The target was a ComF family protein from Pontibacterium, with this sequence: MNKHQDNYRLFFSQCVLCKGRTKRTQGICSDCVKDLPWIKHHCPCCFLPQEHDHLCQQCSAKTPAFQSVSALFDYQFPVNQLIAQIKYHDKPVYMAALAELMARHLSNAPQPDVLIPVPLHRSRLRERGYNQAEILARGVGRQLGIPVRCDLLSKTRATAQQMSLDRSSRQKNLKAAFECRPYSAQHIVLIDDVMTTGTTVREICKHLRQSPQQVIDVWVLVRTAEDR

Its site combined a loop from Val16 to Lys19, a partly helical stretch between Asp31 and Pro37, and a loop and helix between Asp74 and Gln85.

The starting design was a helical minibinder of 90 residues: MLTEKFKKFFEKIEEGVESKNNDQIFSAVEQLEKEIKKPETEEEIEQSKRILRFIKRYVKHFSPDELQYLKEIEKRLEEKEEKIKKKKKN

Predicted starting complex, target first:
């Protein structure tokens, strides 16, 4: 029985950015939220920041396998610093603050049947000890009441053993980098902390899609043209 | 990168506040001004203005002289932003 689940809601004693007073349920105070690097103009499909609101060149040239991307921020101060510091498990309050803000910002978006975090490569998971996208997805899912499936996607990769293959075989193995377990859902949201080129998300969508009727959307904290 | 340099300046400002070293705070603010005084685009100006607003909220005990200096930096950024907007319009 889940009688203690309500006690999992994180309360904040101060704003993670300015260290000033904040609402108990908000890790970033209202004044700091207003000053975040919110994306103002963007591609309506992939949310790429740009000076206009028409489709970007990539989405015009080739329809992506996802229906849309929703993003909050460009990769700028102070969001870039928060994300960098979350990397090492020493700032769980920062991720909780960003997850709460993302969930609140997206509360009026069409809600999916399931949130699926973008998988971290196995070597990076072993090195880092956790997947940032998974932590984000669980925070957002808890607040919005959306189930989270962390067990559906895995990232296969070239290992040292696979590097002994000829060059053509190595390229094919890198392109087939994901596996998806069987699942049933009509509206899926992939969730990640940062989307740069969108190559990973586009490849994942190919492995997730079971029918043309499914809706696959993407939610990210940060969308940027820069590869960081 | 610009944001990495500002991280170091922000850490120096925080250290100066914790040790109540006004000379260190002022020196770090002066170095920050040198880095943000040359933005070339509206986006870079917006980022610089954002950094100053967060510094002002983070550092609770600026002296009147330091507050005046920050106001002068903000004014120069606003003047440069208007200059860039006028060039783009015509």
């Amino acid at each position: 029985m889940n009688k203690h689940q309500d006690n999992y809601r994180l309360f904040f004693s101060q704003c993670v950015l300015c260290k000033g007073r904040t609402k108990r349920t908000q890790g970033i105070c209202s004044d700091c939220v207003k000053d975040l690097p919110w994306i103002k103009h963007h591609c309506p499909c992939c949310f790429l920041p740009q000076e206009h609101d028409h489709l970007c060149q990539q989405c015009s040239a080739k329809t992506p396998a996802f229906q849309s991307v929703s993003a909050l921020f460009d990769y700028q101060f102070p969001v870039n610093q928060l994300i960098a510091q979350i990397k090492y498990h020493d700032k769980p309050v920062y991720m909780a603050a960003l997850a709460e803000l993302m969930a609140r910002h997206l509360s009026n978006a069409p809600q999916p049947d399931v949130l699926i975090p973008v998988p971290l490569h196995r070597s990076r998971l072993r090195e880092r000890g956790y997947n940032q996208a998974e932590i984000l997805a669980r925070g957002v899912g808890r607040q919005l009441g959306i189930p989270v499936r962390c067990d559906l996607l895995s990232k296969t990769r070239a290992t040292a053993q696979q590097m002994s293959l000829d060059r053509s075989s190595r390229q094919k193995n890198l392109k087939a980098a994901f596996e998806c377990r069987p699942y049933s859902a009509q509206h899926i949201v992939l969730i990640d902390d940062v989307m740069t080129t969108g190559t990973t998300v586009r490849e994942i969508c190919k492995h997730l899609r079971q029918s043309p009727q499914q809706v696959i959307d993407v939610w990210v904290l940060v969308r940027t043209a820069e590869d960081r | 990168m610009l944001t990495e340099k500002f991280k170091k300046f922000f850490e120096k400002i925080e250290e100066g506040v914790e040790s109540k070293n006004n000379d260190q705070i002022f020196s770090a603010v002066e170095q920050l001004e040198k880095e943000i005084k040359k933005p070339e685009t509206e986006e870079e100006i917006e980022q610089s203005k954002r950094i100053l607003r967060f510094i002002k909220r983070y550092v609770k005990h600026f002296s009147p002289d330091e507050l005046q200096y920050l106001k002068e930096i903000e004014k120069r950024l606003e003047e440069k932003e208007e200059k860039i907007k006028k060039k783009k319009k015509n």

All structures and binding effects described here were computed, and none was measured. Each step made mutations in the baseline, the best binder up to that point.

The first step changed Arg50 and Arg53, both on helix 3, to Lys. The starting design could not be placed reliably on the target, so none of its residues had known partners. The variant was expected to be a weaker binder. It too lacked a dependable placement, but since both charges were preserved, something else about arginine may have mattered.

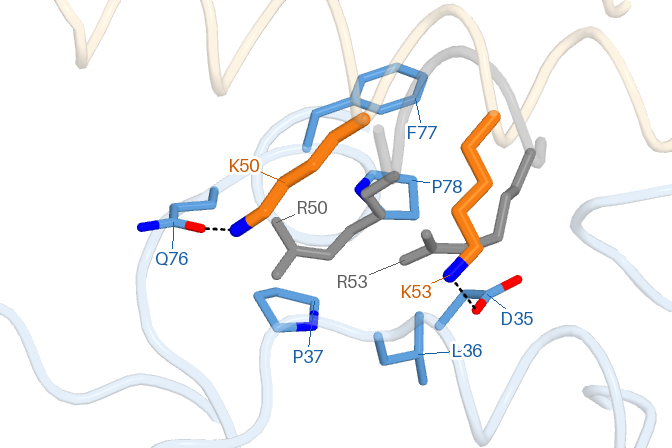
Arg50 and Arg53 to Lys, with old side chains gray, new ones orange, and target residues, including Asp35 and Gln76, blue. The close-ups each come from a single predicted structure, whose polar contacts are dashed; the text counts only contacts that most of the models share.

Next came Gln47 to Glu and Tyr58 to Asp, on the same helix. Expected binding stayed about the same, and the baseline stood. The added acids left the binder's position unresolved.

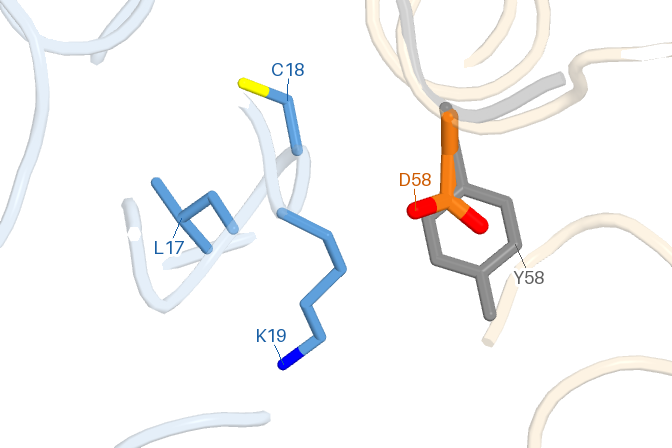
Tyr58 to Asp, with target Leu17, Cys18 and Lys19.

Tyr58 to Gln was then paired with Lys88 to Leu on helix 4. This time a weaker binder was expected, with no trustworthy contacts to explain why.

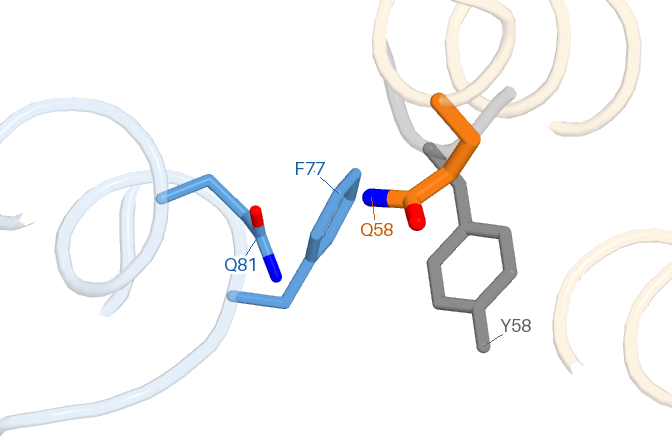
Tyr58 to Gln, with the old binder overlaid on the new pose beside target Phe77 and Gln81.

The fourth step took Arg50 to Gln and Arg53 to His. The prediction was for weaker binding. Lost positive charge might have contributed, although the lysines had shown that charge alone was probably insufficient.

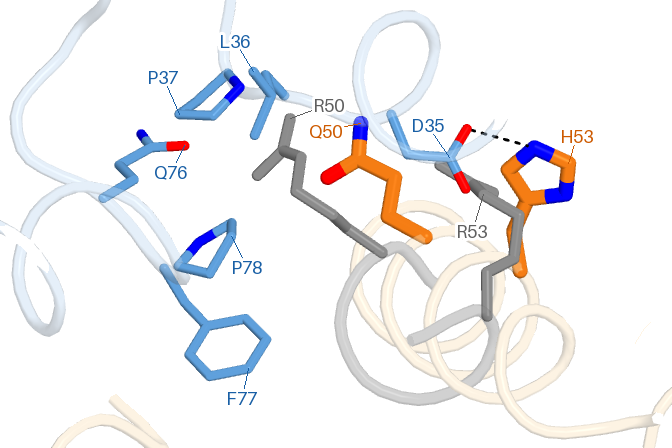
Arg50 to Gln and Arg53 to His, with target Asp35, Pro37 and Gln76.

Still on helix 3, Arg50 to Ile came with Phe54 to Tyr. Together they gave an expected weaker binder, whose placement was too uncertain to suggest a cause.

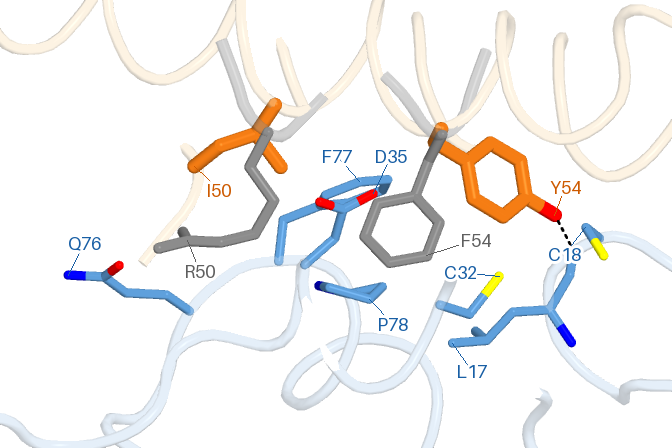
Phe54 to Tyr and Arg50 to Ile, with target Leu17, Asp35 and Phe77.

The sixth step combined Glu4 to Asn on helix 1, Arg57 to Asn on helix 3 and Lys88 to His on helix 4. This design was also expected to bind more weakly, again without a usable picture of the interface.

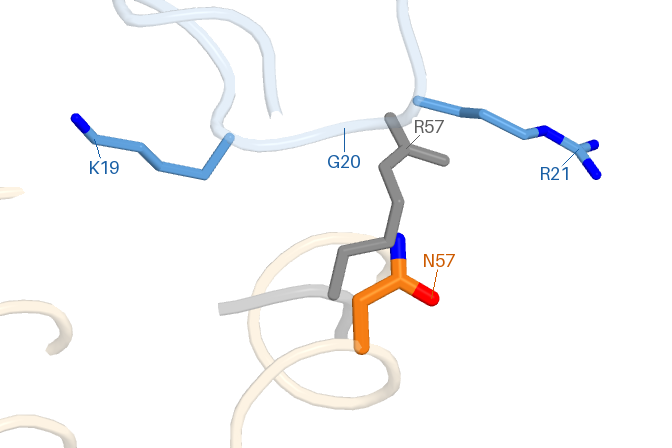
Arg57 to Asn, with the old binder overlaid on the new pose beside target Lys19, Gly20 and Arg21.

Then Tyr58 to Leu was tried alone. It was expected to be a stronger binder and became the baseline. The model now settled on a position, with Leu58 against target Cys18 and Lys19. A compact hydrocarbon side chain probably suited the cysteine and the lysine's carbon stem better than bulky tyrosine or polar Asp and Gln.

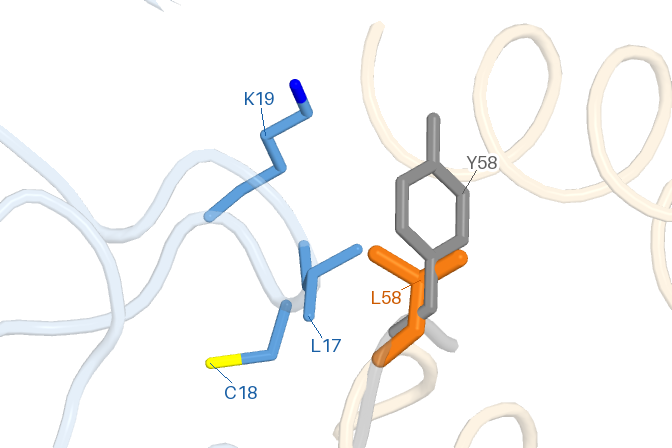
Tyr58 to Leu, with target Leu17, Cys18 and Lys19.

The eighth step changed Arg50 and Arg57 to Lys. In the baseline, Arg50 lay against target Pro37 and hydrogen-bonded to target Gln76 and the Asp35 backbone. Arg57 touched target Cys18, Asp31 and Cys32 and formed a salt bridge with Asp35. A far weaker binder was expected, and the defined placement vanished. Lysine keeps the charge, but likely could not replace arginine's broad, flat tip, which donates hydrogen bonds in several directions.

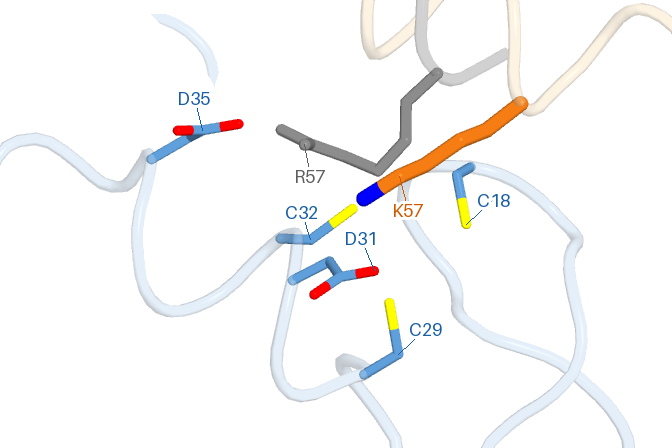
Arg57 to Lys, with target Cys18, Asp31, Cys32 and Asp35.

Glu14 to Phe, at a helix 1 position that grazed target Lys19, came with Arg50 to Ser, at the link between target Asp35 and Gln76. Expected binding fell sharply. The complex became uncertain, perhaps partly because serine was too short to span that gap.

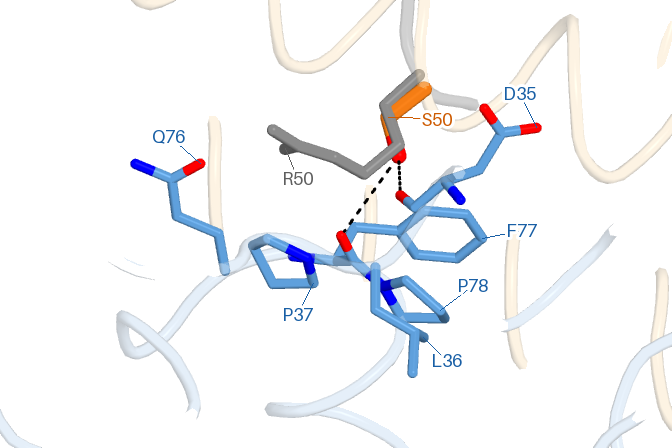
Arg50 to Ser, with target Asp35, Pro37 and Gln76.

Arg50 to Met changed that same linking residue alone. The result was expected to be a far weaker binder and could not be placed reliably. Methionine is long but cannot donate side-chain hydrogen bonds, which suggested that arginine's charged, hydrogen-bonding tip was needed.

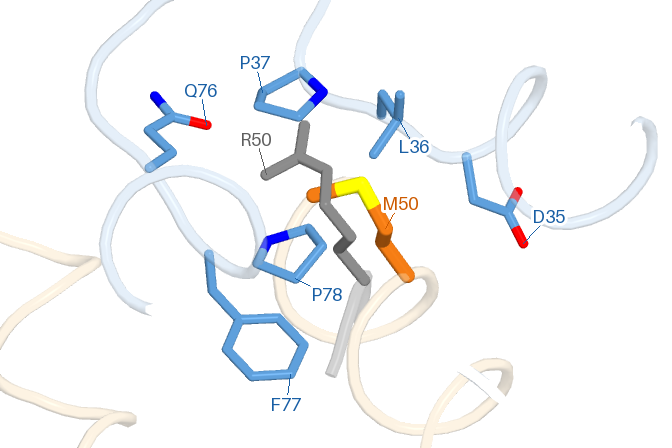
Arg50 to Met, with target Asp35, Pro37 and Gln76.

The eleventh step made Lys7 to Ala on helix 1 and Lys60 to Arg on helix 3. Lys7 had rested on target Gln81, while Lys60 had no lasting target partner. This pair was expected to give a stronger binder, and both mutations were kept. Ala7 brushed target Phe77 and Gln81, and Arg60 stayed unengaged. Binder Glu14 and Glu18 gained salt bridges to target Lys19, while binder Glu43 lost a hydrogen bond to target Gln76. The smaller alanine may have let helix 1 sit better, though its effect was not isolated.

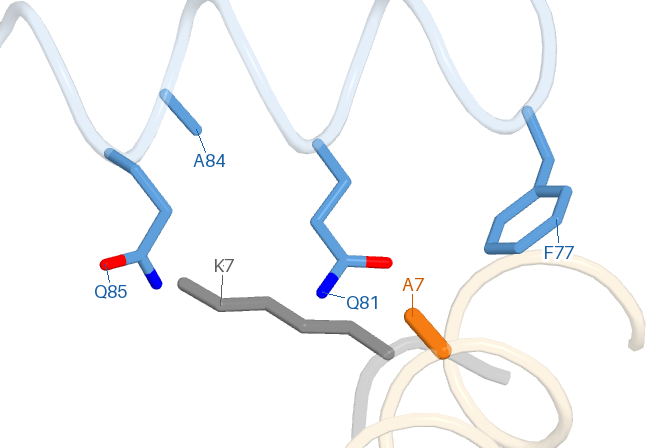
Lys7 to Ala, with target Phe77, Gln81 and Gln85.

Glu18 to Ile, Arg53 to Gly and Phe54 to Leu followed. Glu18 had paired with target Lys19 and Arg53 with target Asp35, while Phe54 lay among target Leu17, Cys32, Asp35, Leu36, Phe77 and Pro78. The expectation was a weaker binder. Both salt bridges disappeared, and Leu54 missed target Leu17 and Leu36. The lost charge pairs were a plausible cause, as was glycine's tendency to loosen helices.

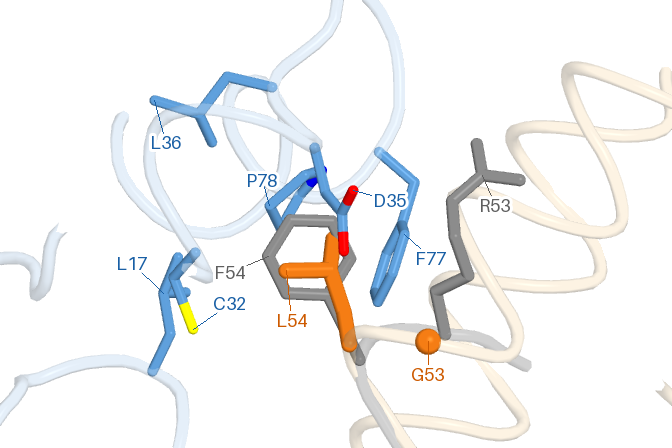
Phe54 to Leu and Arg53 to Gly, with target Leu17, Asp35 and Phe77.

The thirteenth step brought Phe10 to Tyr and Glu11 to Met on helix 1, with Phe54 to Ile. Phe10 had leaned on target Phe77, Glu11 had scarcely reached target Gln81 and Gln85, and Phe54 had its broad, mostly nonpolar contacts. The design was expected to be a far stronger binder, and all three mutations entered the baseline.

Tyr10 touched target Leu17 and Phe77 and hydrogen-bonded to the backbone of Val16 and Leu17. Met11 lay along both target glutamines, and Ile54 met only target Asp35 and Pro78. Binder Thr3 gained contacts with target Gln76 and Asn80, including a backbone hydrogen bond to the latter, while binder Glu18 lost its salt bridge. Better anchoring of helix 1 seemed a likely reason, but no single mutation could take the credit.

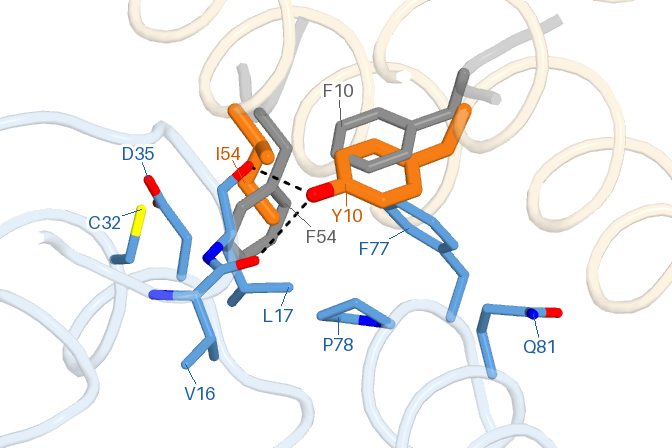
Phe54 to Ile and Phe10 to Tyr, with target Val16, Leu17, Asp35 and Phe77.

Next were Tyr10 to Leu, Arg50 to Lys and Leu58 to Ile. Tyr10 and Leu58 had held the target's Val16 to Lys19 loop, and Arg50 had linked target Asp35 and Gln76. A much weaker binder was expected, with no dependable placement. Lost hydrogen bonds at positions 10 and 50 could explain this, and altered branching at 58 may have contributed.

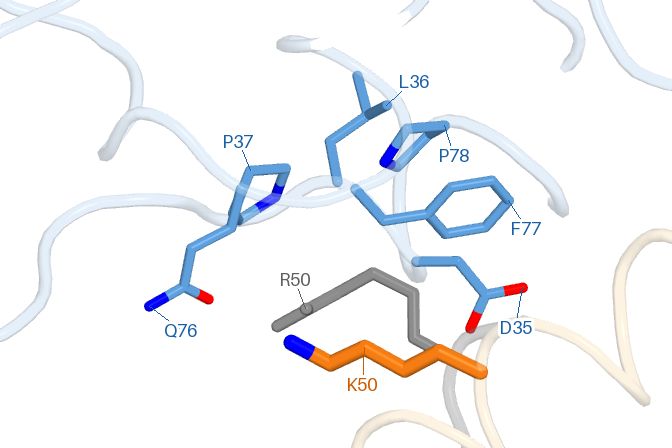
Arg50 to Lys, with target Asp35, Pro37 and Gln76.

Val29 to Leu and Lys37 to Val on helix 2, with Ile45 to Met on helix 3, replaced residues lacking persistent target contacts. The variant was expected to be neither stronger nor weaker and was not kept. Although binder Ile54 now reached target Phe77, the new side chains stayed off the interface, probably explaining the indifference.

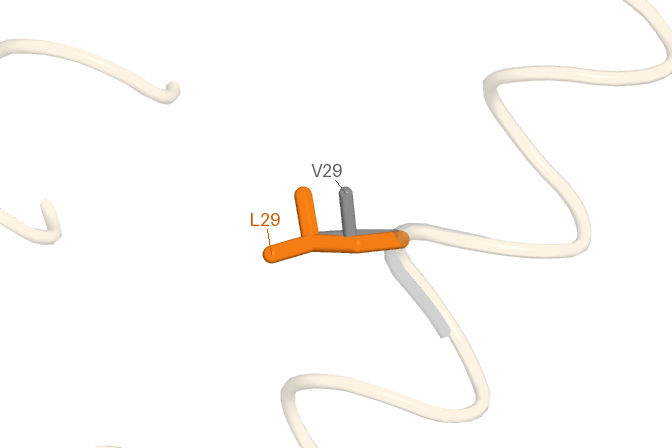
Val29 to Leu, with no target residue near enough to draw.

The sixteenth step combined Glu30 to Lys, Lys37 to Val and Glu43 to Asp. Only Glu43, on helix 3, had engaged the target, hydrogen-bonding to Gln76 near the like-charged Asp74. Expected binding was about unchanged, so the baseline stayed. Asp43 just grazed target Gln76, and relief from repulsion may have offset the lost bond.

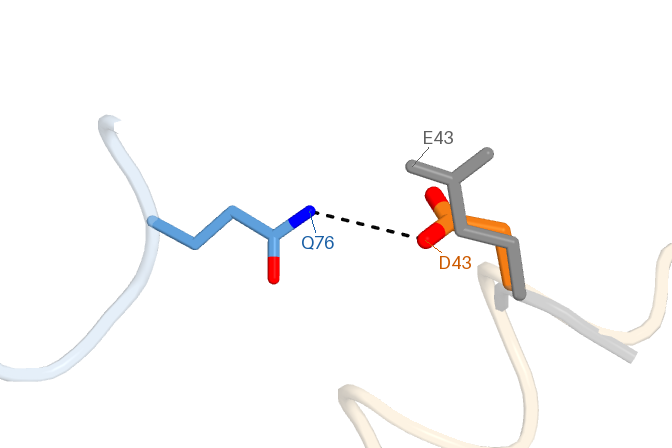
Glu43 to Asp, with target Gln76.

Tyr10 to His and Glu43 to Ser then altered the partners of the target's Val16 and Leu17 backbone and its Gln76, respectively. This variant was expected to be a weaker binder. His10 kept the bond to target Leu17 and added one to Gln81, but lost Val16, and Ser43 made no lasting contact. Despite gains at binder Glu18 and Ile54, Thr3 no longer rested against target Asn80, nor Met11 against target Gln81. Helix 1 may have sat less well, though either mutation could have been responsible.

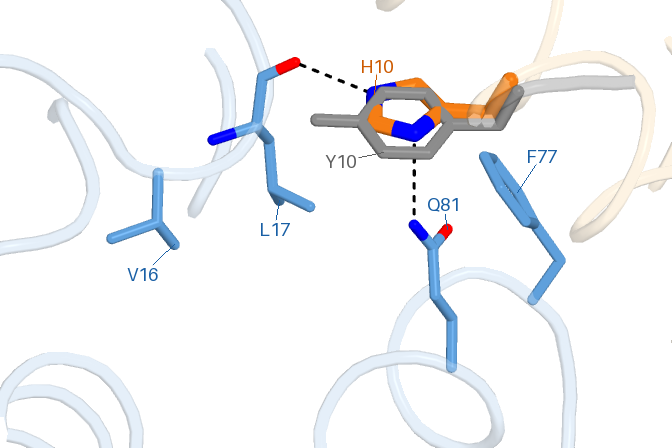
Tyr10 to His, with target Val16, Leu17, Phe77 and Gln81.

The best design was therefore the baseline from step thirteen, expected to be a far stronger binder than the start. It carried Lys7 to Ala, Phe10 to Tyr, Glu11 to Met, Phe54 to Ile, Tyr58 to Leu and Lys60 to Arg.

Its sequence was: MLTEKFAKFYMKIEEGVESKNNDQIFSAVEQLEKEIKKPETEEEIEQSKRILRIIKRLVRHFSPDELQYLKEIEKRLEEKEEKIKKKKKN

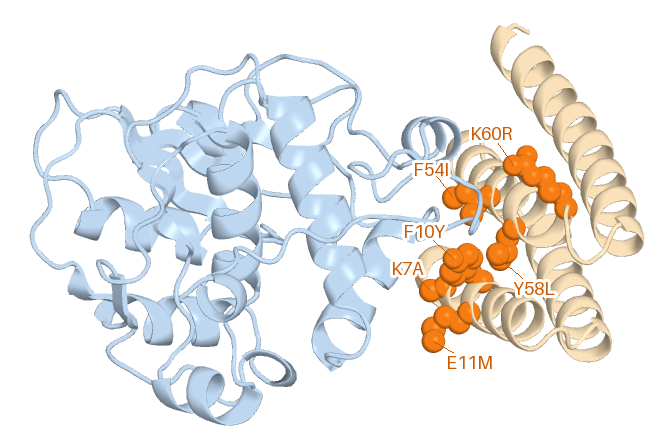
The final complex, with the target pale blue, the binder pale orange and side chains that differ from the start as orange spheres.

So what did this target want? The predictions favored an interface carried by binder helices 1 and 3. On helix 3, that meant arginines at 50, 53 and 57 around target Asp35, leucine at 58 against target Cys18 and Lys19, and hydrophobic side chains at 51 and 54 by target Phe77 and Pro78. Only Arg50 and Leu58 were supported by single mutations.

On helix 1, the favored combination had Thr3 by target Asn80, Phe6 on target Phe77, a small residue at 7, tyrosine at 10 reaching the target loop's backbone, methionine at 11 along the target glutamines, and glutamate at 14 opposite target Lys19. The predictions argued against replacing Arg50, even with lysine, and, less directly, against giving up Arg53, Arg57 or Tyr10.